# Minibinder designs against a STAS domain-containing protein

The target is a STAS domain-containing protein from Propionibacteriales.

Target sequence: MSEQDRRLWHVTLTVAGDTVEPMLLRGALSRLREERPFIDTVEFTQNSAELQFWDEGAAMLDVASLALRLWSEHRESAGLPNWETVGLEVVEKSVRDTRGGVRSDQLTAPAPHPFHL

Starting binder sequence: QREFYIEIRFAPPSPEEAEEEAEAFLRRLEEVLREEGLVIVEVELHLPLDEGGESYLYVYVESRN

The two are predicted to dock like this:
Amino acid sequence: MSEQDRRLWHVTLTVAGDTVEPMLLRGALSRLREERPFIDTVEFTQNSAELQFWDEGAAMLDVASLALRLWSEHRESAGLPNWETVGLEVVEKSVRDTRGGVRSDQLTAPAPHPFHL
Amino acid sequence: QREFYIEIRFAPPSPEEAEEEAEAFLRRLEEVLREEGLVIVEVELHLPLDEGGESYLYVYVESRN
């Protein structure tokens, strides 16, 4: 049995830092998505962003290390603000499918709406 | 000083394999985080109760100063 079987992971990367103009951030995030089309969703505020994507890898480290470097590796080319990781969630597809797409709980009151791409 | 959690939820075949996978991950993760100026300060591993059950790993990370 090969540990080379491809596992599928859902990644949520959260970055944050100093406040920037939302329109400038939108432009930078659009360029980031053009550079990395695998990015599925992008939500942001003037001082934070949440990126979600699927990644296929044999080991959880491959997925996590990609996510941890994503922002900094594209900072100059996309014109991203010098923000830092403030959260990372990696969920294997089989776990996500079993527990469903139900967010951790619906008991949380709706947050203010972030900007979307 | 920056601090955050890395949360991983995964489906190992058994509690033993969950533990092995988590340990291998943490050893390598420490190297990756060091390159980013970060250190692991707390780890919490929850093992599955049954074979094929969910496990999850919390890693609390801080910036080095």

All structures and binding effects here are computational predictions, not laboratory measurements.

## 1. F4->G

The F4->G variant is predicted to keep the starting binder's affinity. In the binder's first strand, F4 lies against target L68, T85, V86 and G87, whereas glycine only grazes V86. Binder Y5 gains a backbone hydrogen bond with target V86, which may offset the lost ring. The starting binder remains the reference.

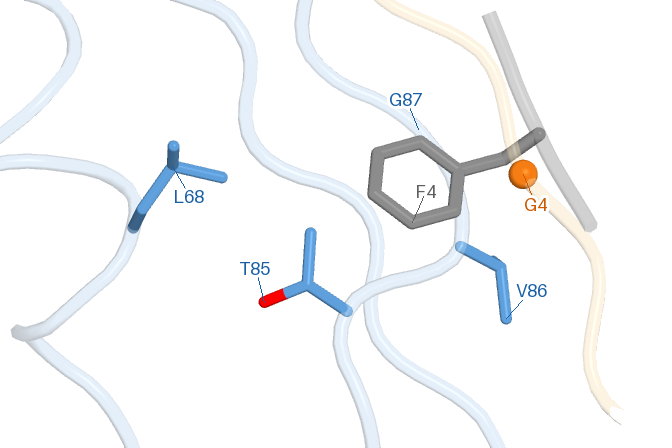
F4->G beside target L68, T85, V86 and G87, with the old side chain gray, the new one orange and target residues blue. These views use one predicted model apiece and draw its polar contacts as dashes; a bond that most other predictions lack is treated as absent in the text.

## 2. E7->D, F10->M, E21->Q

For E7->D, F10->M and E21->Q together, the predicted binding verdict is unfavorable. Binder D7 keeps its backbone pairing but still sits near the like-charged target E89, and M10 retains the contacts with target W9 and M60. In the binder's first helix, Q21 loses glutamate's salt bridge to target R7 and its contact with M60. That is a plausible cause, though not an isolated one.

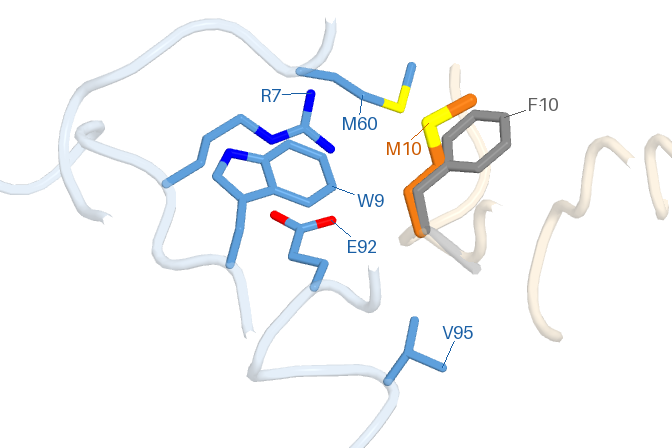
F10->M with target R7, W9, M60, E92 and V95.

## 3. F4->M

With F4->M, the binder is predicted to hold the target more tightly. Methionine still reaches target L68, T85 and V86, while binder Y5 gains the backbone bond to V86 and contacts with V86 and G87. A flexible side chain may let the strands pair further while preserving packing that glycine gives up. This design becomes the reference.

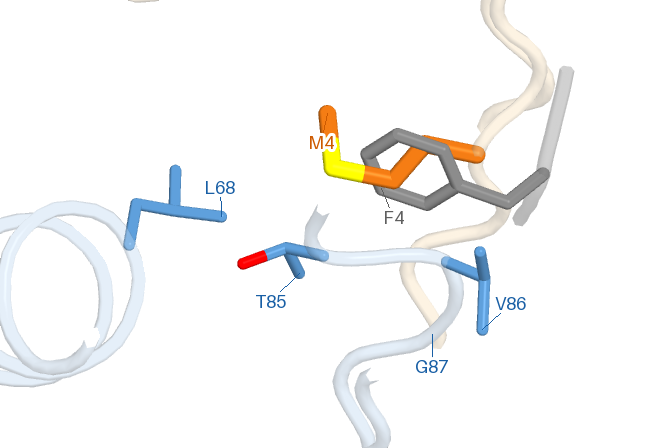
F4->M with target L68, T85, V86 and G87.

## 4. E3->Y

Relative to the reference, E3->Y does not alter the modelled association. Either side chain at this first-strand position only brushes target T85 and V86, so the ring apparently finds little to grip. It is not kept.

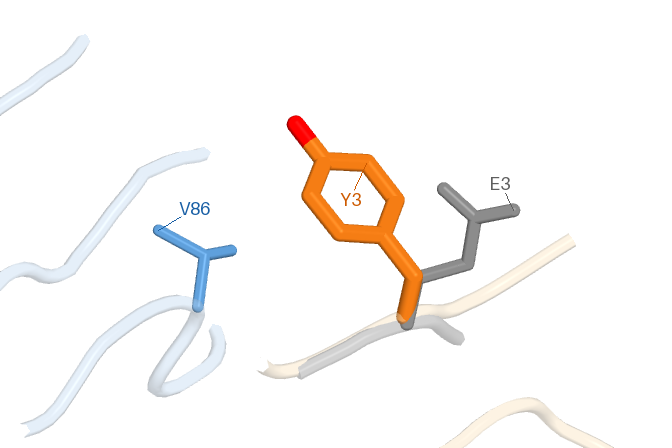
E3->Y near target V86.

## 5. R9->Q, A11->P, F25->W

The variant with R9->Q, A11->P and F25->W loses a great deal of predicted affinity. Binder Q9 keeps its backbone pairing and hydrogen-bonds to target R99. Proline, which has no amide hydrogen, loses the backbone bond from loop position 11 to target E92. In the binder's helix, W25 meets target W9 and V90 instead of M60, L61 and A64, and the binder settles differently. Either the lost bond or the larger ring could be responsible.

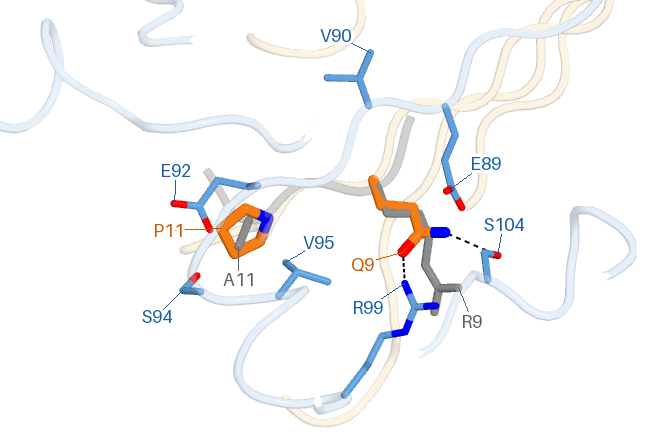
R9->Q and A11->P with target E89, V90, E92, S94, V95, R99 and S104.

## 6. E3->N, I6->M, R28->A

For E3->N, I6->M and R28->A, the computed verdict is neutral. Binder N3 stays peripheral, M6 reaches target L68 as well as L88, and A28 in the helix still touches target L61. Binder Y5 loses its contacts with target E89. Small gains and losses may cancel, and the reference stands.

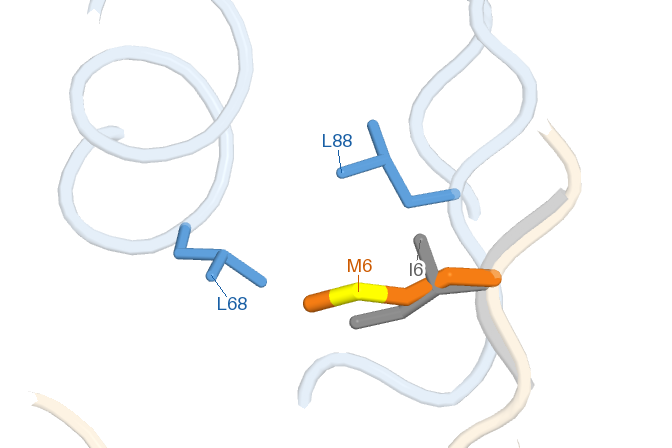
I6->M with target L68 and L88.

## 7. R9->L, F10->W, V32->I

With R9->L, F10->W and V32->I, the binder is expected to bind more tightly. Binder L9 preserves the backbone bonds to target V90 and E92 and the packing against V91 and V95, without placing a positive charge near target R99. W10 adds target E92 to its contacts with W9 and M60, while I32 in the helix just reaches target L61 and S65. Binder Y5 and E7 also gain contacts with target T108. The credit cannot be divided, and all three mutations enter the new reference.

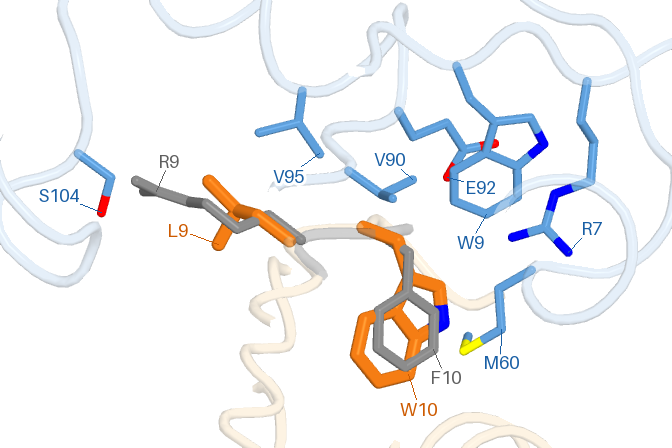
R9->L and F10->W with target R7, W9, M60, V90, E92, V95 and S104.

## 8. E7->M

Relative to the reference, E7->M leaves the predicted association about the same. Methionine removes the like-charge pairing with target E89 and rests against it instead, keeping the backbone bonds to L88 and V90. The hydrogen bonds to target T108 go, as do those from binder H46 and Y56 to target Q106. This looks like an even trade, and E7 stays.

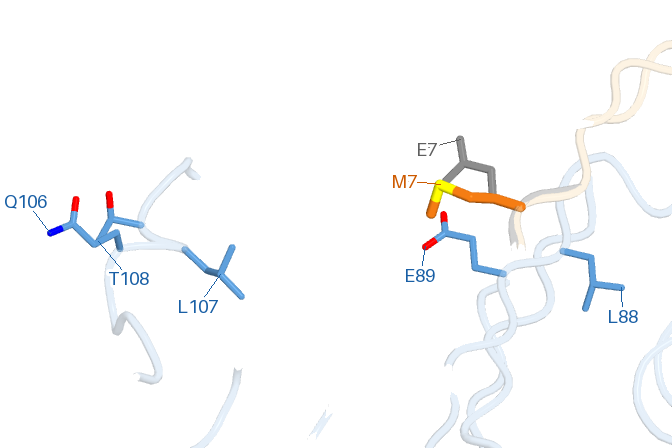
E7->M with target L88, E89, Q106, L107 and T108.

## 9. Y56->F

The Y56->F variant retains its computed affinity. In the binder's third strand, removing the hydroxyl removes a hydrogen bond to the backbone of target Q106, but the ring still leans on that residue. The bond seems to contribute little, and the reference is unchanged.

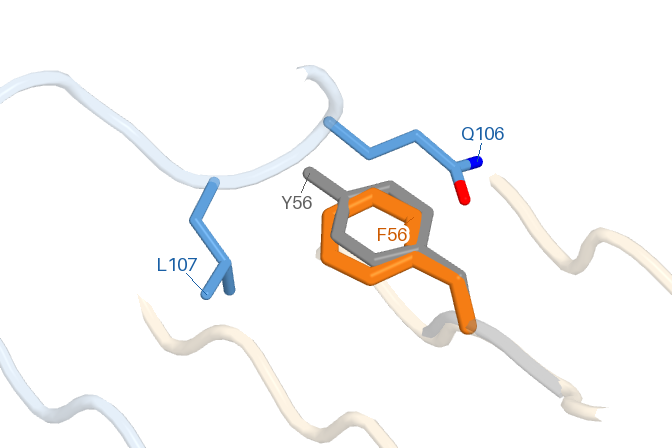
Y56->F with target Q106 and L107.

## 10. L29->F

For L29->F, the predicted verdict is neutral. From the binder's first helix, phenylalanine makes fuller contact with target L61 and L68, which leucine only skims. Binder Y5 meanwhile loses touch with target T108. The added hydrophobic contact brings no clear benefit and is not kept.

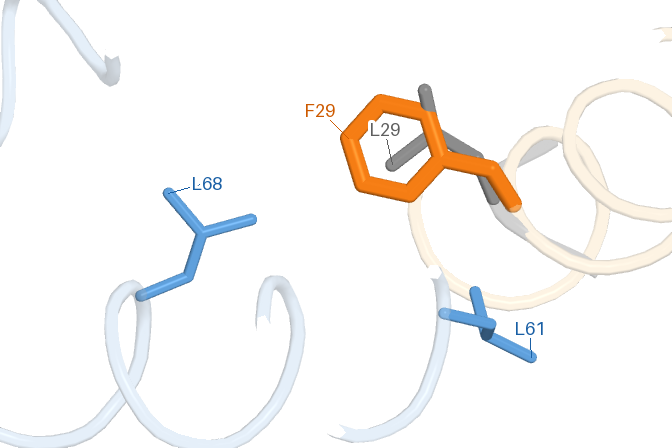
L29->F with target L61 and L68.

## 11. R2->N, L9->A, E21->L

With R2->N, L9->A and E21->L, the binder is modelled to hold the target more loosely. Binder N2 replaces a salt bridge to target E84 with a hydrogen bond, A9 no longer reaches target V95, and L21 gives up the salt bridge to target R7. As in design 2, a setback accompanies the loss of E21, which suggests that its charge matters without proving it.

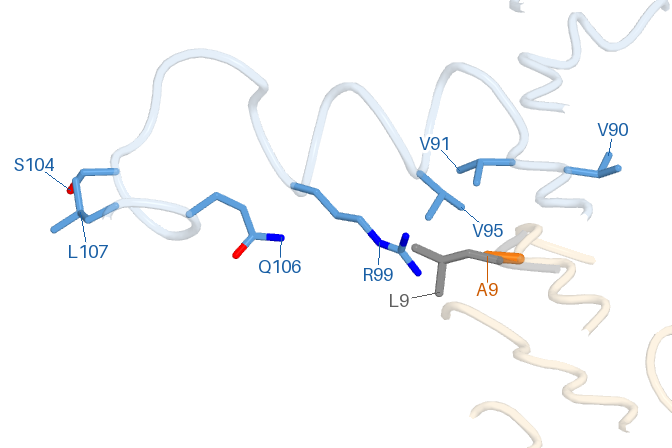
L9->A with target V90, V91, V95, R99, S104, Q106 and L107.

## 12. M4->W

Relative to the reference, M4->W greatly weakens the predicted association. Tryptophan keeps the contacts with target L68, T85 and V86 and adds a hydrogen bond to the T85 backbone, while binder Y5 loses its packing against V86. These changes hardly explain so large a drop. The rigid indole may be too bulky where the strands meet.

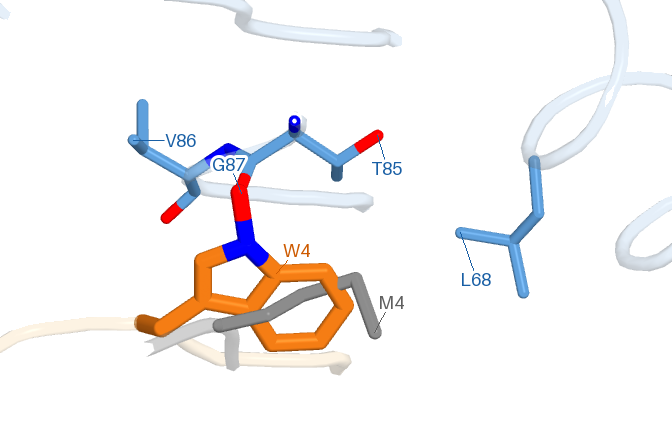
M4->W with target L68, T85, V86 and G87.

## 13. E7->L, L9->A, W10->F

The variant with E7->L, L9->A and W10->F is expected to keep its affinity. Binder L7 loses the contacts with target L107 and T108 but also the like charge beside E89. A9 lets go of target V95, and F10 of target E92. The backbone pairing at positions 7 and 9 survives, as does an aromatic ring against target W9 and M60, which may be enough. The reference stands.

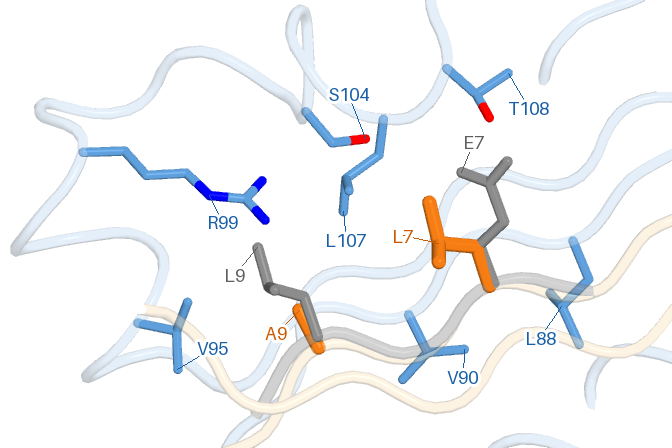
L9->A and E7->L with target L88, V90, V95, R99, S104, L107 and T108.

## 14. E3->L, M4->I, E54->M

For E3->L, M4->I and E54->M, the computed verdict is unfavorable. Binder L3 remains marginal, the shorter, branched I4 misses target L68, and binder Y5 loses packing against target V86, G87 and T108. In a binder loop, M54 keeps touching target V95 but cannot form the salt bridge to R99. Position 3 has tolerated other changes, so positions 4 and 54 are the likelier causes.

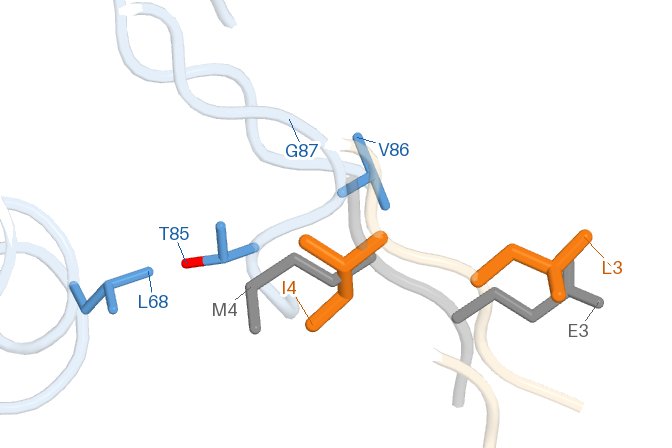
M4->I and E3->L with target L68, T85, V86 and G87.

## 15. W10->E

With W10->E, the binder is predicted to bind far more loosely. Tryptophan lies against target W9, M60 and E92, whereas glutamate finds no lasting partner and the binder moves on the target. A carboxylate is probably a poor match for this largely hydrophobic patch, especially with E92 nearby.

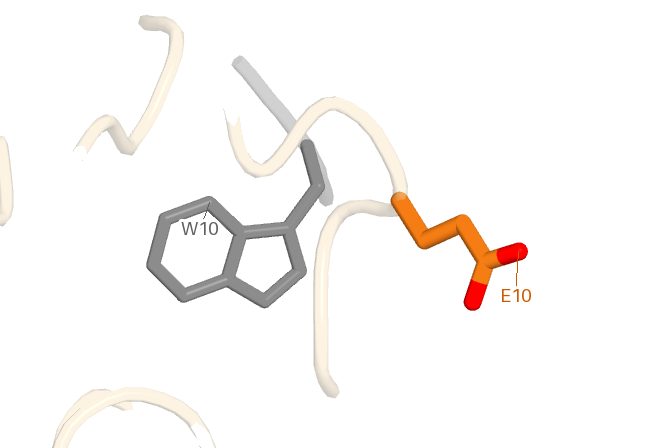
W10->E, with the old binder laid onto the new pose and no target residue close enough to draw.

## 16. L9->A

Relative to the reference, L9->A makes no clear difference to the modelled association. Alanine loses target V95 but keeps V91 and the backbone bonds to V90 and E92, so leucine's extra reach appears dispensable. The setback in design 11 therefore more likely involves R2->N or E21->L. The reference keeps L9.

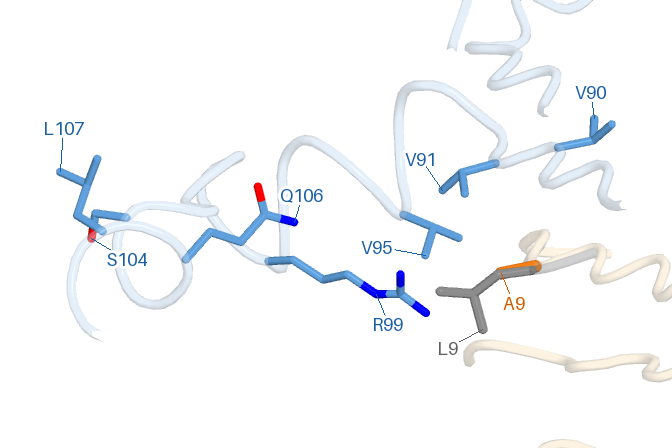
L9->A with target V90, V91, V95, R99, S104, Q106 and L107.

## Final design and what the target favors

The best overall is design 7, which carries F4->M, R9->L, F10->W and V32->I. It is predicted to bind far better than the starting binder, with a confidently modelled interface.

Final binder sequence: QREMYIEILWAPPSPEEAEEEAEAFLRRLEEILREEGLVIVEVELHLPLDEGGESYLYVYVESRN

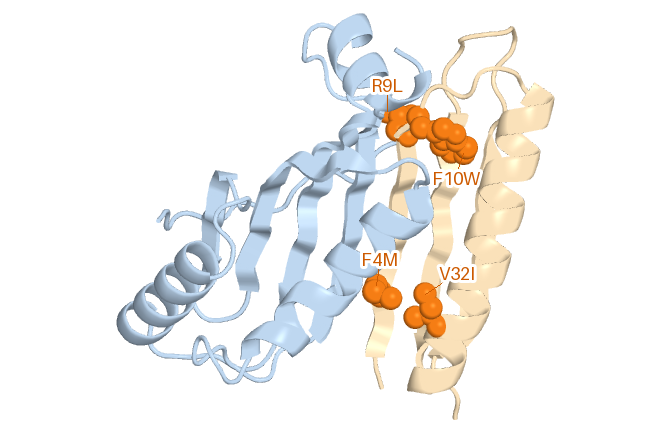
The final complex, with the target pale blue, the binder pale orange and side chains that differ from the start as orange spheres.

The predictions favor a binder strand that pairs with target V86 to E92 through the backbones of positions 5, 7 and 9, followed by a backbone bond from position 11. The side chains at 7 and 9 have some latitude, and position 3 seems to matter little.

Positions 4 and 10 are more selective. Flexible methionine does best at 4, against target L68, T85 and V86. Position 10 favors tryptophan or phenylalanine against target W9 and M60. Binder I6, I8 and F25 complete the hydrophobic face, while extra bulk at 29 adds no clear benefit.

The salt bridges from binder R2, E21 and E54 to target E84, R7 and R99 look worth keeping, though none is tested alone and design 3 improves despite losing the last for a time. The clearest things to avoid are tryptophan at 4 and glutamate at 10. Proline at 11 and tryptophan at 25 are also suspect, but are seen only together.